The target was a lipocalin-like domain-containing protein from Hymenobacter.

Target sequence: MKKMPLFLGVALAALTLASCEKELEQVHGSPKSSAAAAVLARPDLLTTGAWHQTGLTISAANEASKQVMTSDLFPHTKLSLLVTSATYKADGTYSLLRGVHSNGQASEPIDGTWRLNAGADSLIETHADNTRRLAVAELTDKAMRLTYTEPSADGKGATSTYIFSH

Starting minibinder sequence: GIIAEMHRNLVRSFEKTVPQILSDAVKEMAEASDADRAAIRAKYQAKIDEAIEDHEEGFDAIEELADQ

The two are predicted to dock like this:
Amino acid sequence: MKKMPLFLGVALAALTLASCEKELEQVHGSPKSSAAAAVLARPDLLTTGAWHQTGLTISAANEASKQVMTSDLFPHTKLSLLVTSATYKADGTYSLLRGVHSNGQASEPIDGTWRLNAGADSLIETHADNTRRLAVAELTDKAMRLTYTEPSADGKGATSTYIFSH
Amino acid sequence: GIIAEMHRNLVRSFEKTVPQILSDAVKEMAEASDADRAAIRAKYQAKIDEAIEDHEEGFDAIEELADQ
């Protein structure tokens, strides 16, 4: 009964209603637990070495219609949005490199501090007095997925998913 | 540096724009008839494509300045 591999292969790559229809099927049948399941982030996995971004998606949902629209931004790999290197150190500091200069040089680092929340399910990053809380959706020795939902008055802000490997 | 700050501002602008486009798209789709869905999808796909092009143009402009 392997009906779902093809679903994963589609990867919700389109900015289309077809992505919404696949999401609707998934909402009815399966992965509420994966969206709701807490991942206990381990600092020793986070601090193992440099992480490189391999994905970026942004999704918005309408609760009444159950429709979801997703934009997969990763095919635009030269976007300066991409984190080419993210290093988290055990002393609570981190350094990010975003984008690549046209001469092949990495951009200047963005440096800050990090911590996990008490439940170890969120990564809290602070840079230049700006603090951002990212839900840890996955953290293994090879992969990390972080999500951020835009604040909004109605609680329905879009969610960004940042996907990394090393 | 000044170049790094320009890159951060460009990224911040993009990170506000695309989520807003998607939020608007899903609201409009929720009220759409089946006959209107393709046109709405094409409209918002064009807005996403434009945001990406604007970001890439901004990035290239910052890189040209950095080469001076």
């Amino acid at each position: 009964m392997k009906k779902m591999p093809l679903f994963l292969g589609v990867a919700l790559a389109a900015l289309t209603l077809a992505s919404c229809e696949k999401e609707l099927e998934q909402v009815h049948g399966s992965p509420k637990s994966s969206a709701a399941a807490a991942v206990l982030a381990r600092p020793d996995l986070l601090t193992t070495g440099a992480w490189h971004q391999t994905g970026l998606t942004i999704s918005a949902a309408n609760e009444a219609s159950k429709q979801v629209m997703t934009s997969d931004l990763f095919p635009h790999t030269k976007l300066s949005l991409l984190v080419t290197s993210a290093t988290y150190k055990a002393d609570g500091t981190y350094s990010l490199l975003r984008g690549v200069h046209s001469n092949g040089q990495a951009s200047e680092p963005i440096d800050g501090t990090w911590r996990l929340n008490a439940g170890a399910d969120s990564l809290i990053e602070t840079h230049a007095d700006n603090t951002r809380r990212l839900a840890v959706a996955e953290l293994t020795d090879k992969a990390m997925r972080l999500t951020y939902t835009e604040p909004s008055a109605d609680g329905k802000g879009a969610t960004s998913t940042y996907i990394f490997s090393h | 540096g000044i170049i790094a700050e320009m890159h951060r501002n460009l990224v911040r602008s993009f990170e506000k724009t695309v989520p807003q486009i998607l939020s608007d798209a899903v609201k409009e789709m929720a009220e759409a008839s089946d006959a209107d869905r393709a046109a709405i999808r094409a409209k918002y796909q064009a807005k996403i494509d434009e945001a990406i092009e604007d970001h890439e143009e901004g990035f290239d402009a910052i890189e040209e300045l950095a080469d001076q």

All structures and binding outcomes described here are computational predictions, and none has been measured.

## Variant 1: H7L and Q45I

Together, H7L and Q45I gave a large predicted loss. Binder His7, on helix 1, had grazed target Ser80 and His101, while Gln45, on helix 2, had rested against target Leu15. Both polar side chains became hydrophobic, but the variant could not be placed reliably on the target, so neither can be singled out. The starting design remained the parent sequence.

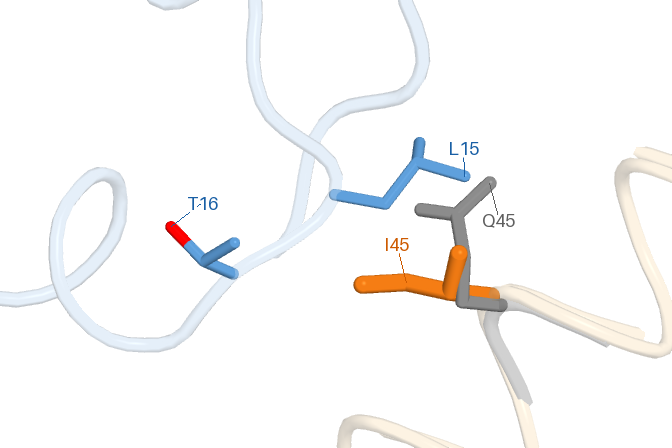
Q45I near target Leu15 and Thr16, with the variant laid onto the earlier pose, the old side chain gray, the new one orange and target residues blue. Throughout, dashed lines are the polar contacts of just the one model drawn; the text follows the consensus of the predictions, so the two can differ.

## Variant 2: A30G and F59Y

A30G with F59Y was predicted to stabilize the complex greatly. On binder helix 2, Phe59 had leaned on target Ser80. Tyrosine kept that contact, added target Lys78 and hydrogen-bonded to the backbone of target Val100, plausibly suiting this partly polar surface better. On helix 1, Ala30 had contacted target Asn62 and made a backbone hydrogen bond to target Gln67, whereas glycine only skimmed that region.

The binder also shifted, and its Val26 gained a backbone hydrogen bond to target Asn62 and contact with target Val68. Either substitution could have driven the gain, and both entered the parent sequence.

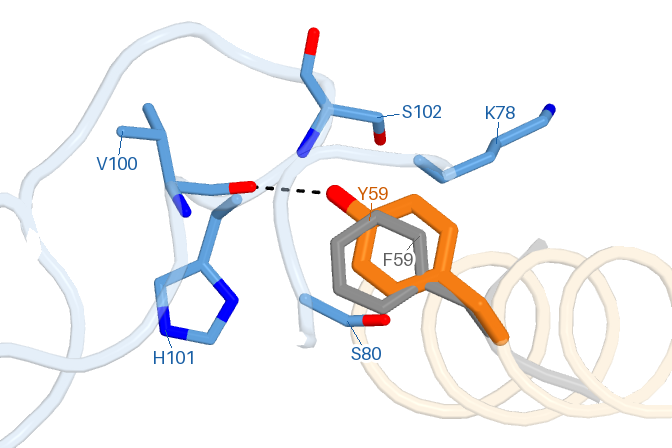
F59Y with target Lys78, Ser80, Val100, His101 and Ser102.

## Variant 3: R37N

R37N left predicted binding essentially unchanged and was not kept. Arg37, on binder helix 2, had lain against target Gln67, which the shorter asparagine hardly reached. Binder Arg41 gained a hydrogen bond to that glutamine, perhaps compensating.

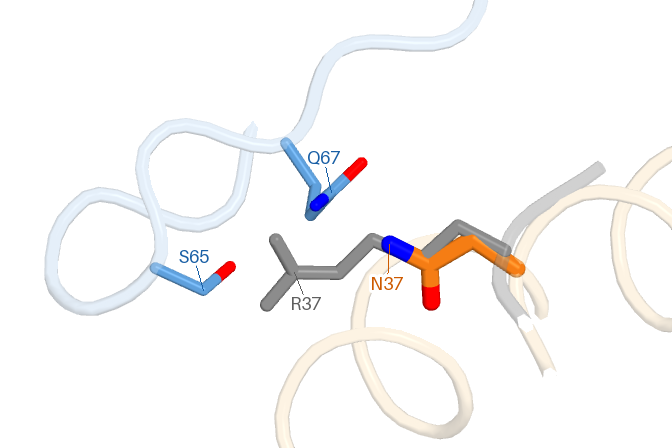
R37N beside target Ser65 and Gln67.

## Variant 4: D60E

The prediction for D60E was neutral, so the parent sequence stood. Asp60, on binder helix 2, had formed a salt bridge with target Lys78, while the longer glutamate found no lasting partner. The bridge seemed dispensable, although a new hydrogen bond from binder Glu56 to target His76 may have offset its loss.

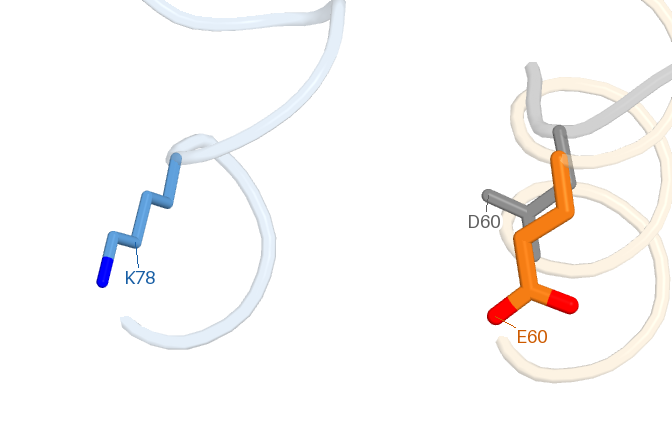
D60E near target Lys78.

## Variant 5: E57K

E57K brought neither a predicted gain nor a loss and was set aside. Neither side chain at this helix 2 position engaged the target consistently, which probably explains why reversing the charge was tolerated.

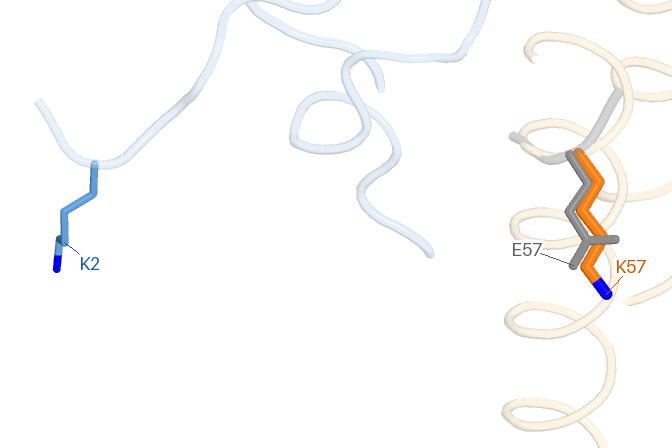
E57K shown with target Lys2.

## Variant 6: I48H and D60I

I48H with D60I was predicted to destabilize the complex, and both helix 2 substitutions were dropped. Binder Ile48 had only brushed target Ser71, whereas histidine hydrogen-bonded to it and reached target Met4 in a shifted pose. Binder Ile60 gave up the salt bridge to target Lys78.

Since D60E had lost that bridge without penalty, the cost may have come from accommodating histidine or from placing a hydrophobic residue at position 60 without a partner.

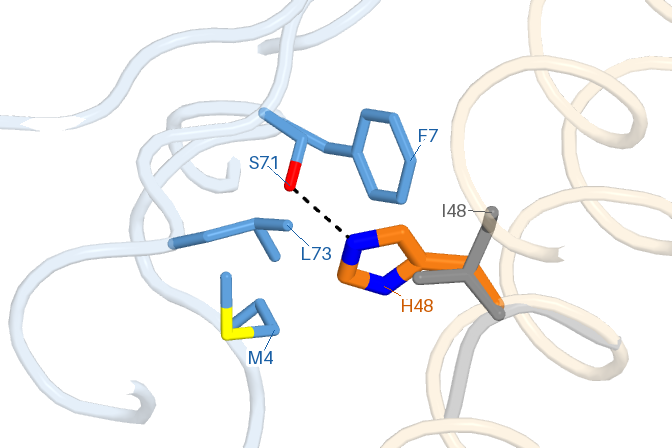
I48H with target Met4, Phe7, Ser71 and Leu73, the old binder laid onto the new pose.

## Variant 7: E15I

Predicted stability held level with E15I, which was not adopted. Glu15, on binder helix 1, had formed a salt bridge with target Arg98, while isoleucine merely grazed target Glu150. The binder moved and gained hydrogen bonds from its Tyr59 to target Ser80 and from its Asp67 to target Asn103, which may have balanced the missing charge pair.

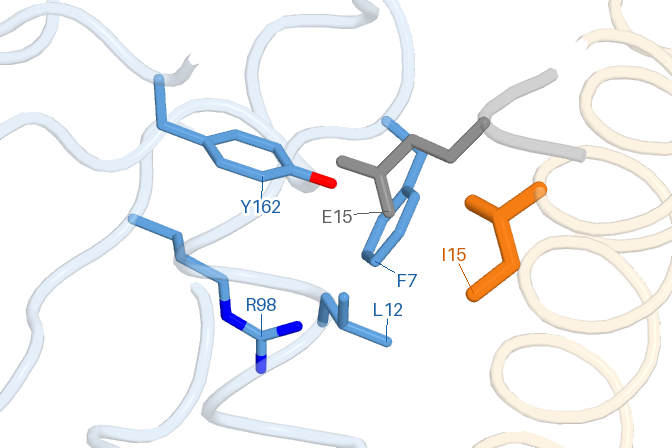
E15I with target Phe7, Leu12, Arg98 and Tyr162.

## Variant 8: P19S

P19S produced a predicted gain and joined the parent sequence. Binder Pro19 had contacted target Ile58 and Glu150, and serine kept only the latter, so local contacts did not explain the result.

The backbone offered a likelier reason. Proline lacks the amide hydrogen needed for regular helical bonding, and removing it may have let helix 1 settle better. Near the start of that helix, Ala4 now met target Ile110 and Glu5 hydrogen-bonded to target His127.

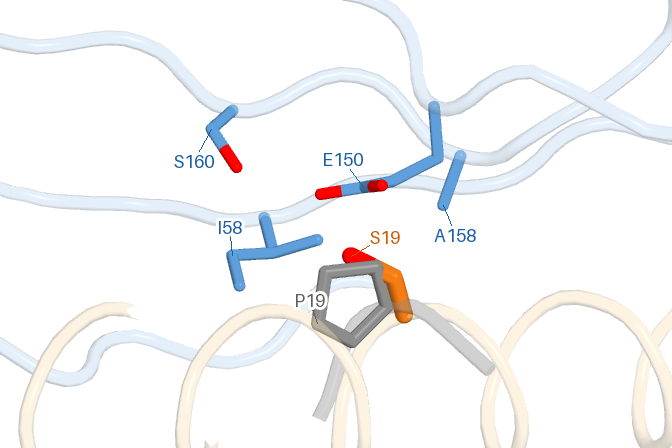
P19S with target Ile58, Glu150, Ala158 and Ser160.

## Variant 9: R41N

R41N led to a predicted loss and was discarded. From binder helix 2, Arg41 had hydrogen-bonded to the backbone of target Val68 and lain against target Met69. Asparagine made neither contact, probably because it lacked the reach. On the binder's other helix, Leu22 also lost target Met69, and Ser23 lost its hydrogen bond to target Ala158.

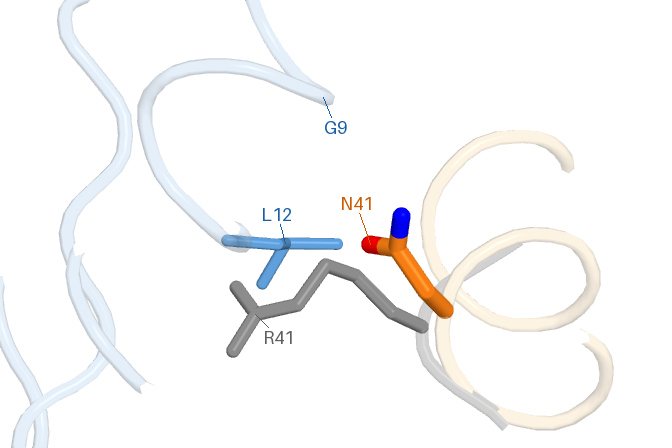
R41N with target Gly9 and Leu12, the old binder laid onto the new pose.

## Variant 10: H7E and S19A

Combining H7E and S19A made no appreciable difference to predicted binding, and neither was retained. Like histidine, binder Glu7 hydrogen-bonded to target Ser80 and touched target Leu81. It added a hydrogen bond to target His101 and a salt bridge to target Arg98, though the cost of stripping water from a carboxylate may have cancelled their benefit. Binder Ala19 preserved the contact with target Glu150, suggesting that the serine hydroxyl was not essential.

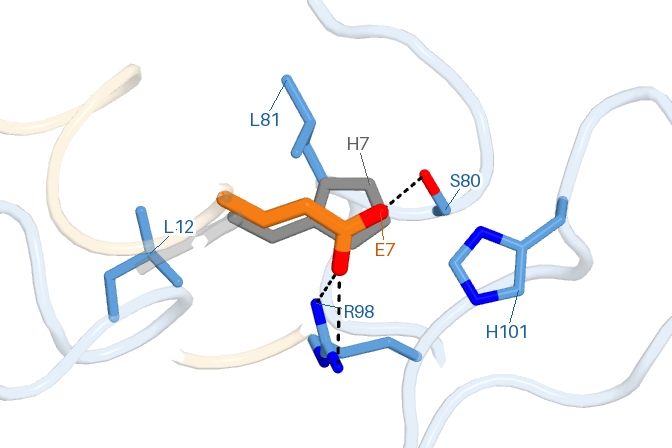
H7E with target Ser80, Leu81, Arg98 and His101.

## Variant 11: E5S

E5S was predicted to be neutral, leaving the parent sequence as it was. Serine abandoned the hydrogen bond and packing that binder Glu5 had made with target His127, and binder Ala4 and Arg8 lost touch with target Ile110. These contacts at the start of helix 1 apparently contributed little.

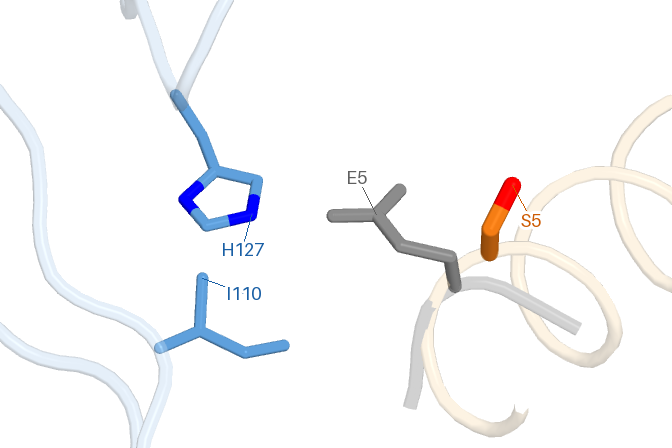
E5S near target Ile110 and His127.

## Variant 12: R8Y and D67E

With R8Y and D67E, predicted stability scarcely moved, and neither was carried forward. Binder Tyr8 lay against target Ile110 and His127 as arginine had, suggesting that this contact did not require a charge. At the end of binder helix 2, Glu67 lost the hydrogen bond that aspartate had made to target Asn103, at no evident cost to the pair.

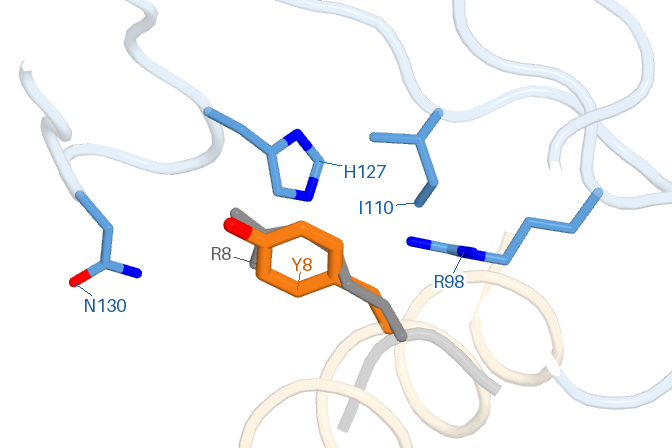
R8Y with target Arg98, Ile110, His127 and Asn130.

## Variant 13: S23V

S23V yielded no clear predicted change and was passed over. Ser23, on binder helix 1, had hydrogen-bonded to the backbone of target Ala158. Valine instead nestled against Gly157 and Ala158 in that target loop, apparently an even trade of a polar bond for packing.

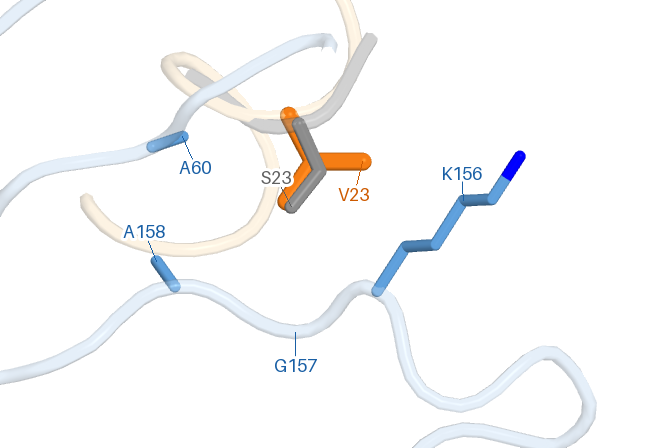
S23V with target Ala60, Lys156, Gly157 and Ala158.

## Variant 14: K16E and I52M

K16E and I52M together were predicted to destabilize the complex severely and were rejected. Lys16, on binder helix 1, had sat at the fringe of target Glu150, so glutamate brought two negative charges close together. On helix 2, Met52 kept isoleucine's contact with target His76. Elsewhere, binder Glu15 lost target Ile58 and binder Val18 lost target Leu73.

Repulsion that unsettled the middle of helix 1 is a reasonable reading, but a cost from the more flexible methionine cannot be excluded.

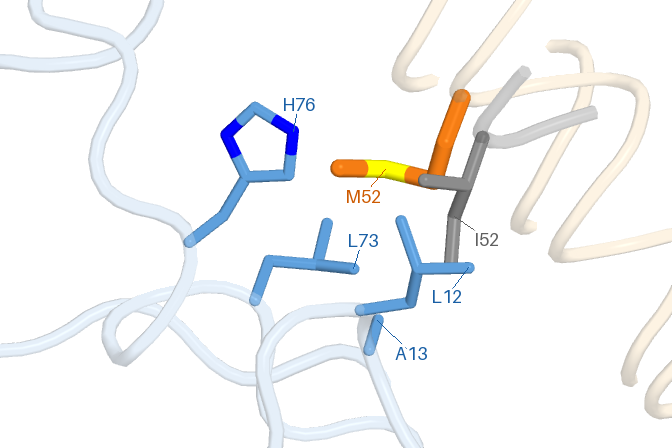
I52M with target Leu12, Ala13, Leu73 and His76.

## Variant 15: R8Y and S23I

R8Y paired with S23I roughly matched the parent sequence in predicted binding and did not replace it. Binder Tyr8 again preserved the contacts with target Ile110 and His127. Binder Ile23 behaved like valine, exchanging serine's hydrogen bond for packing against target Gly157 and Ala158, so that loop seemed to accept either chemistry.

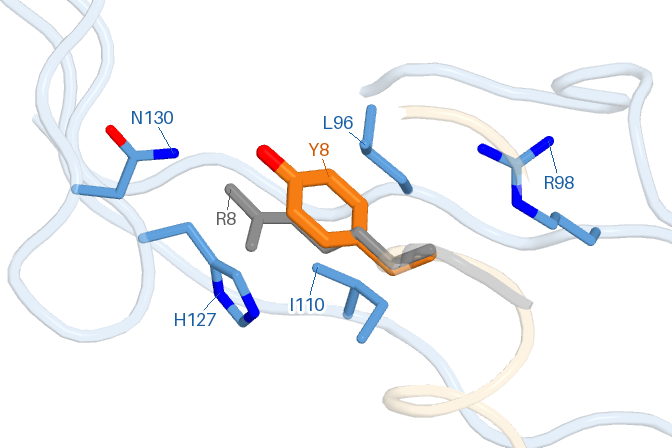
R8Y with target Leu96, Arg98, Ile110, His127 and Asn130.

## Variant 16: M29L

M29L had little predicted effect and was not kept. Met29, late in binder helix 1, had spanned target Gln67 and Met69, while the shorter, branched leucine reached only the glutamine. The second contact therefore looked expendable from this position.

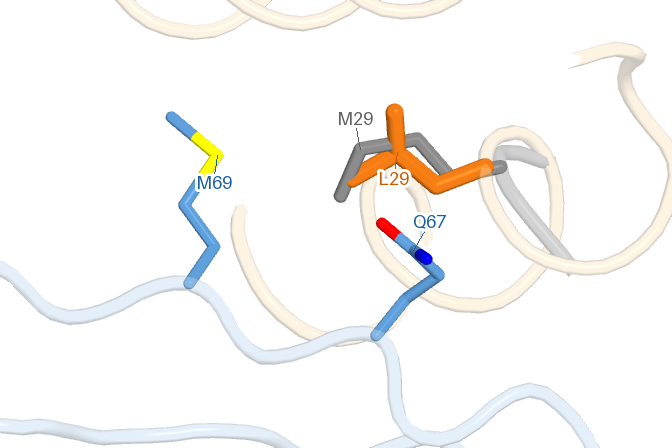
M29L beside target Gln67 and Met69.

## Variant 17: E5F and E63H

E5F with E63H gave a predicted loss, and the parent sequence stayed. Glu63, on binder helix 2, had hydrogen-bonded to target Ser80, His101 and Ser102, including the Ser102 backbone. Histidine kept only packing against target His101, while binder Phe5 lost glutamate's hold on target His127.

Because E5S had shed that hold harmlessly, the Glu63 network is the stronger suspect, although E63H was never tried alone. A carboxylate can accept several hydrogen bonds at once, which an imidazole ring cannot match.

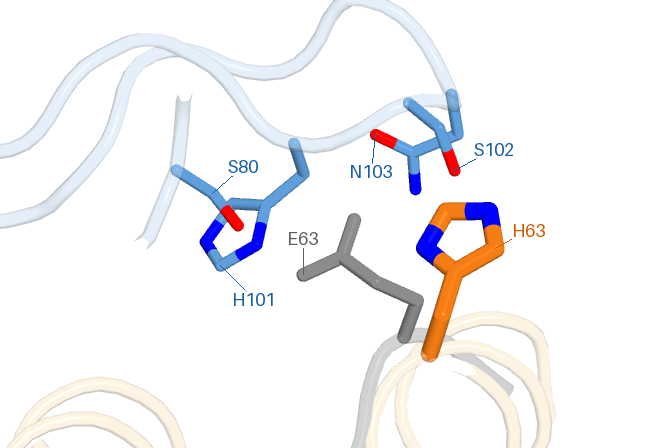
E63H with target Ser80, His101, Ser102 and Asn103.

## Variant 18: S19K

S19K was predicted to destabilize the complex and was not adopted. Binder Ser19 had simply touched target Glu150. Lysine formed a salt bridge with it, hydrogen-bonded to target Ser160 and the backbone of target Tyr148, and contacted target Ile58 and Ala158.

These additions did not account for a loss. Confining a long, charged side chain may have cost more than they returned, and binder Ser23 also lost its hydrogen bond to target Ala158.

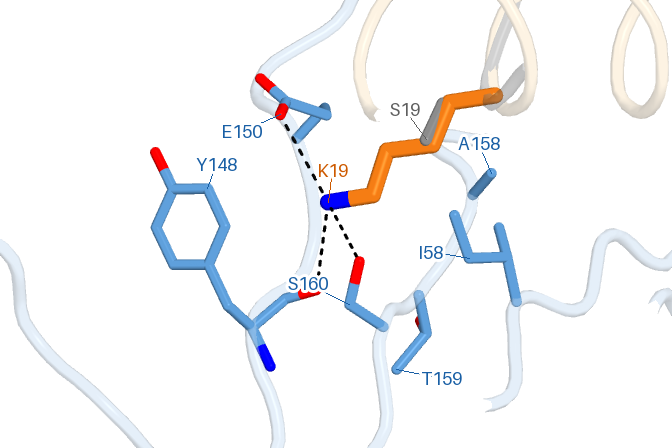
S19K with target Ile58, Tyr148, Glu150, Ala158 and Ser160.

## Variant 19: Y59I and D67A

Y59I with D67A left predicted stability about where it was, and neither was retained. Binder Ile59 kept the contacts with target Lys78 and Leu81 but lacked tyrosine's hydrogen bond to target Ser80. Binder Ala67 likewise gave up the bond to target Asn103. Hydrophobic packing at position 59 may have sufficed, perhaps helped by a renewed salt bridge between binder Asp60 and target Lys78.

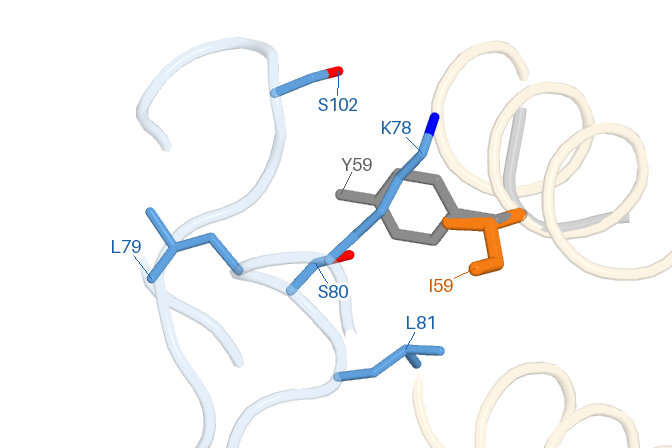
Y59I with target Lys78, Leu79, Ser80, Leu81 and Ser102.

## The final design and the target's preferences

Variant 8 was the best design overall, with P19S, A30G and F59Y together giving a large predicted gain over the start.

Final sequence: GIIAEMHRNLVRSFEKTVSQILSDAVKEMGEASDADRAAIRAKYQAKIDEAIEDHEEGYDAIEELADQ

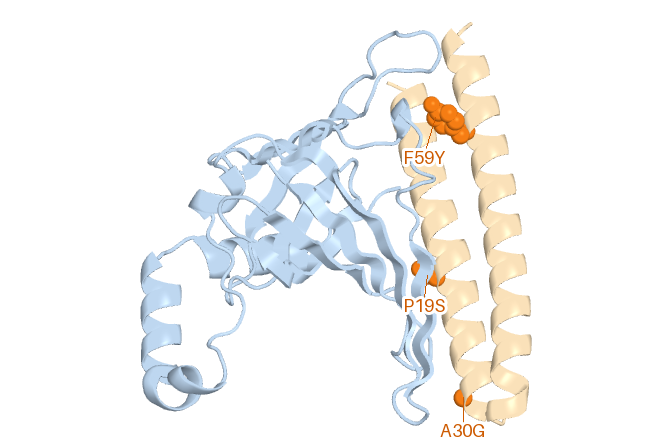
The whole final complex, with the target pale blue, the binder pale orange and side chains that differ from the start as orange spheres.

The predictions favored a binder whose helix 1 laid hydrophobic Val11, Phe14, Val18, Leu22 and Val26 across target Leu81, Leu73, Ile58 and Met69, although those binder positions were never varied. Position 19 did best with a small residue other than proline, either serine or probably alanine. On helix 2, they favored a long arginine at 41 reaching the target Val68 backbone and, less certainly, a glutamate at 63 bonding to target Ser80, His101 and Ser102. Binder Gly30 and Tyr59 were favored as a pair, though isoleucine at 59 was tolerated alongside D67A.

Binder positions 5, 8, 15, 23, 29, 37, 57, 60 and 67 each accepted at least one substitution with little predicted change, and extra contacts did not reliably help. The predictions argued against proline or lysine at 19 and against shortening Arg41 to asparagine. From paired substitutions only, they also cautioned against a negative charge at 16 beside target Glu150, disrupting the Glu63 network, and combining H7L with Q45I or I48H with D60I.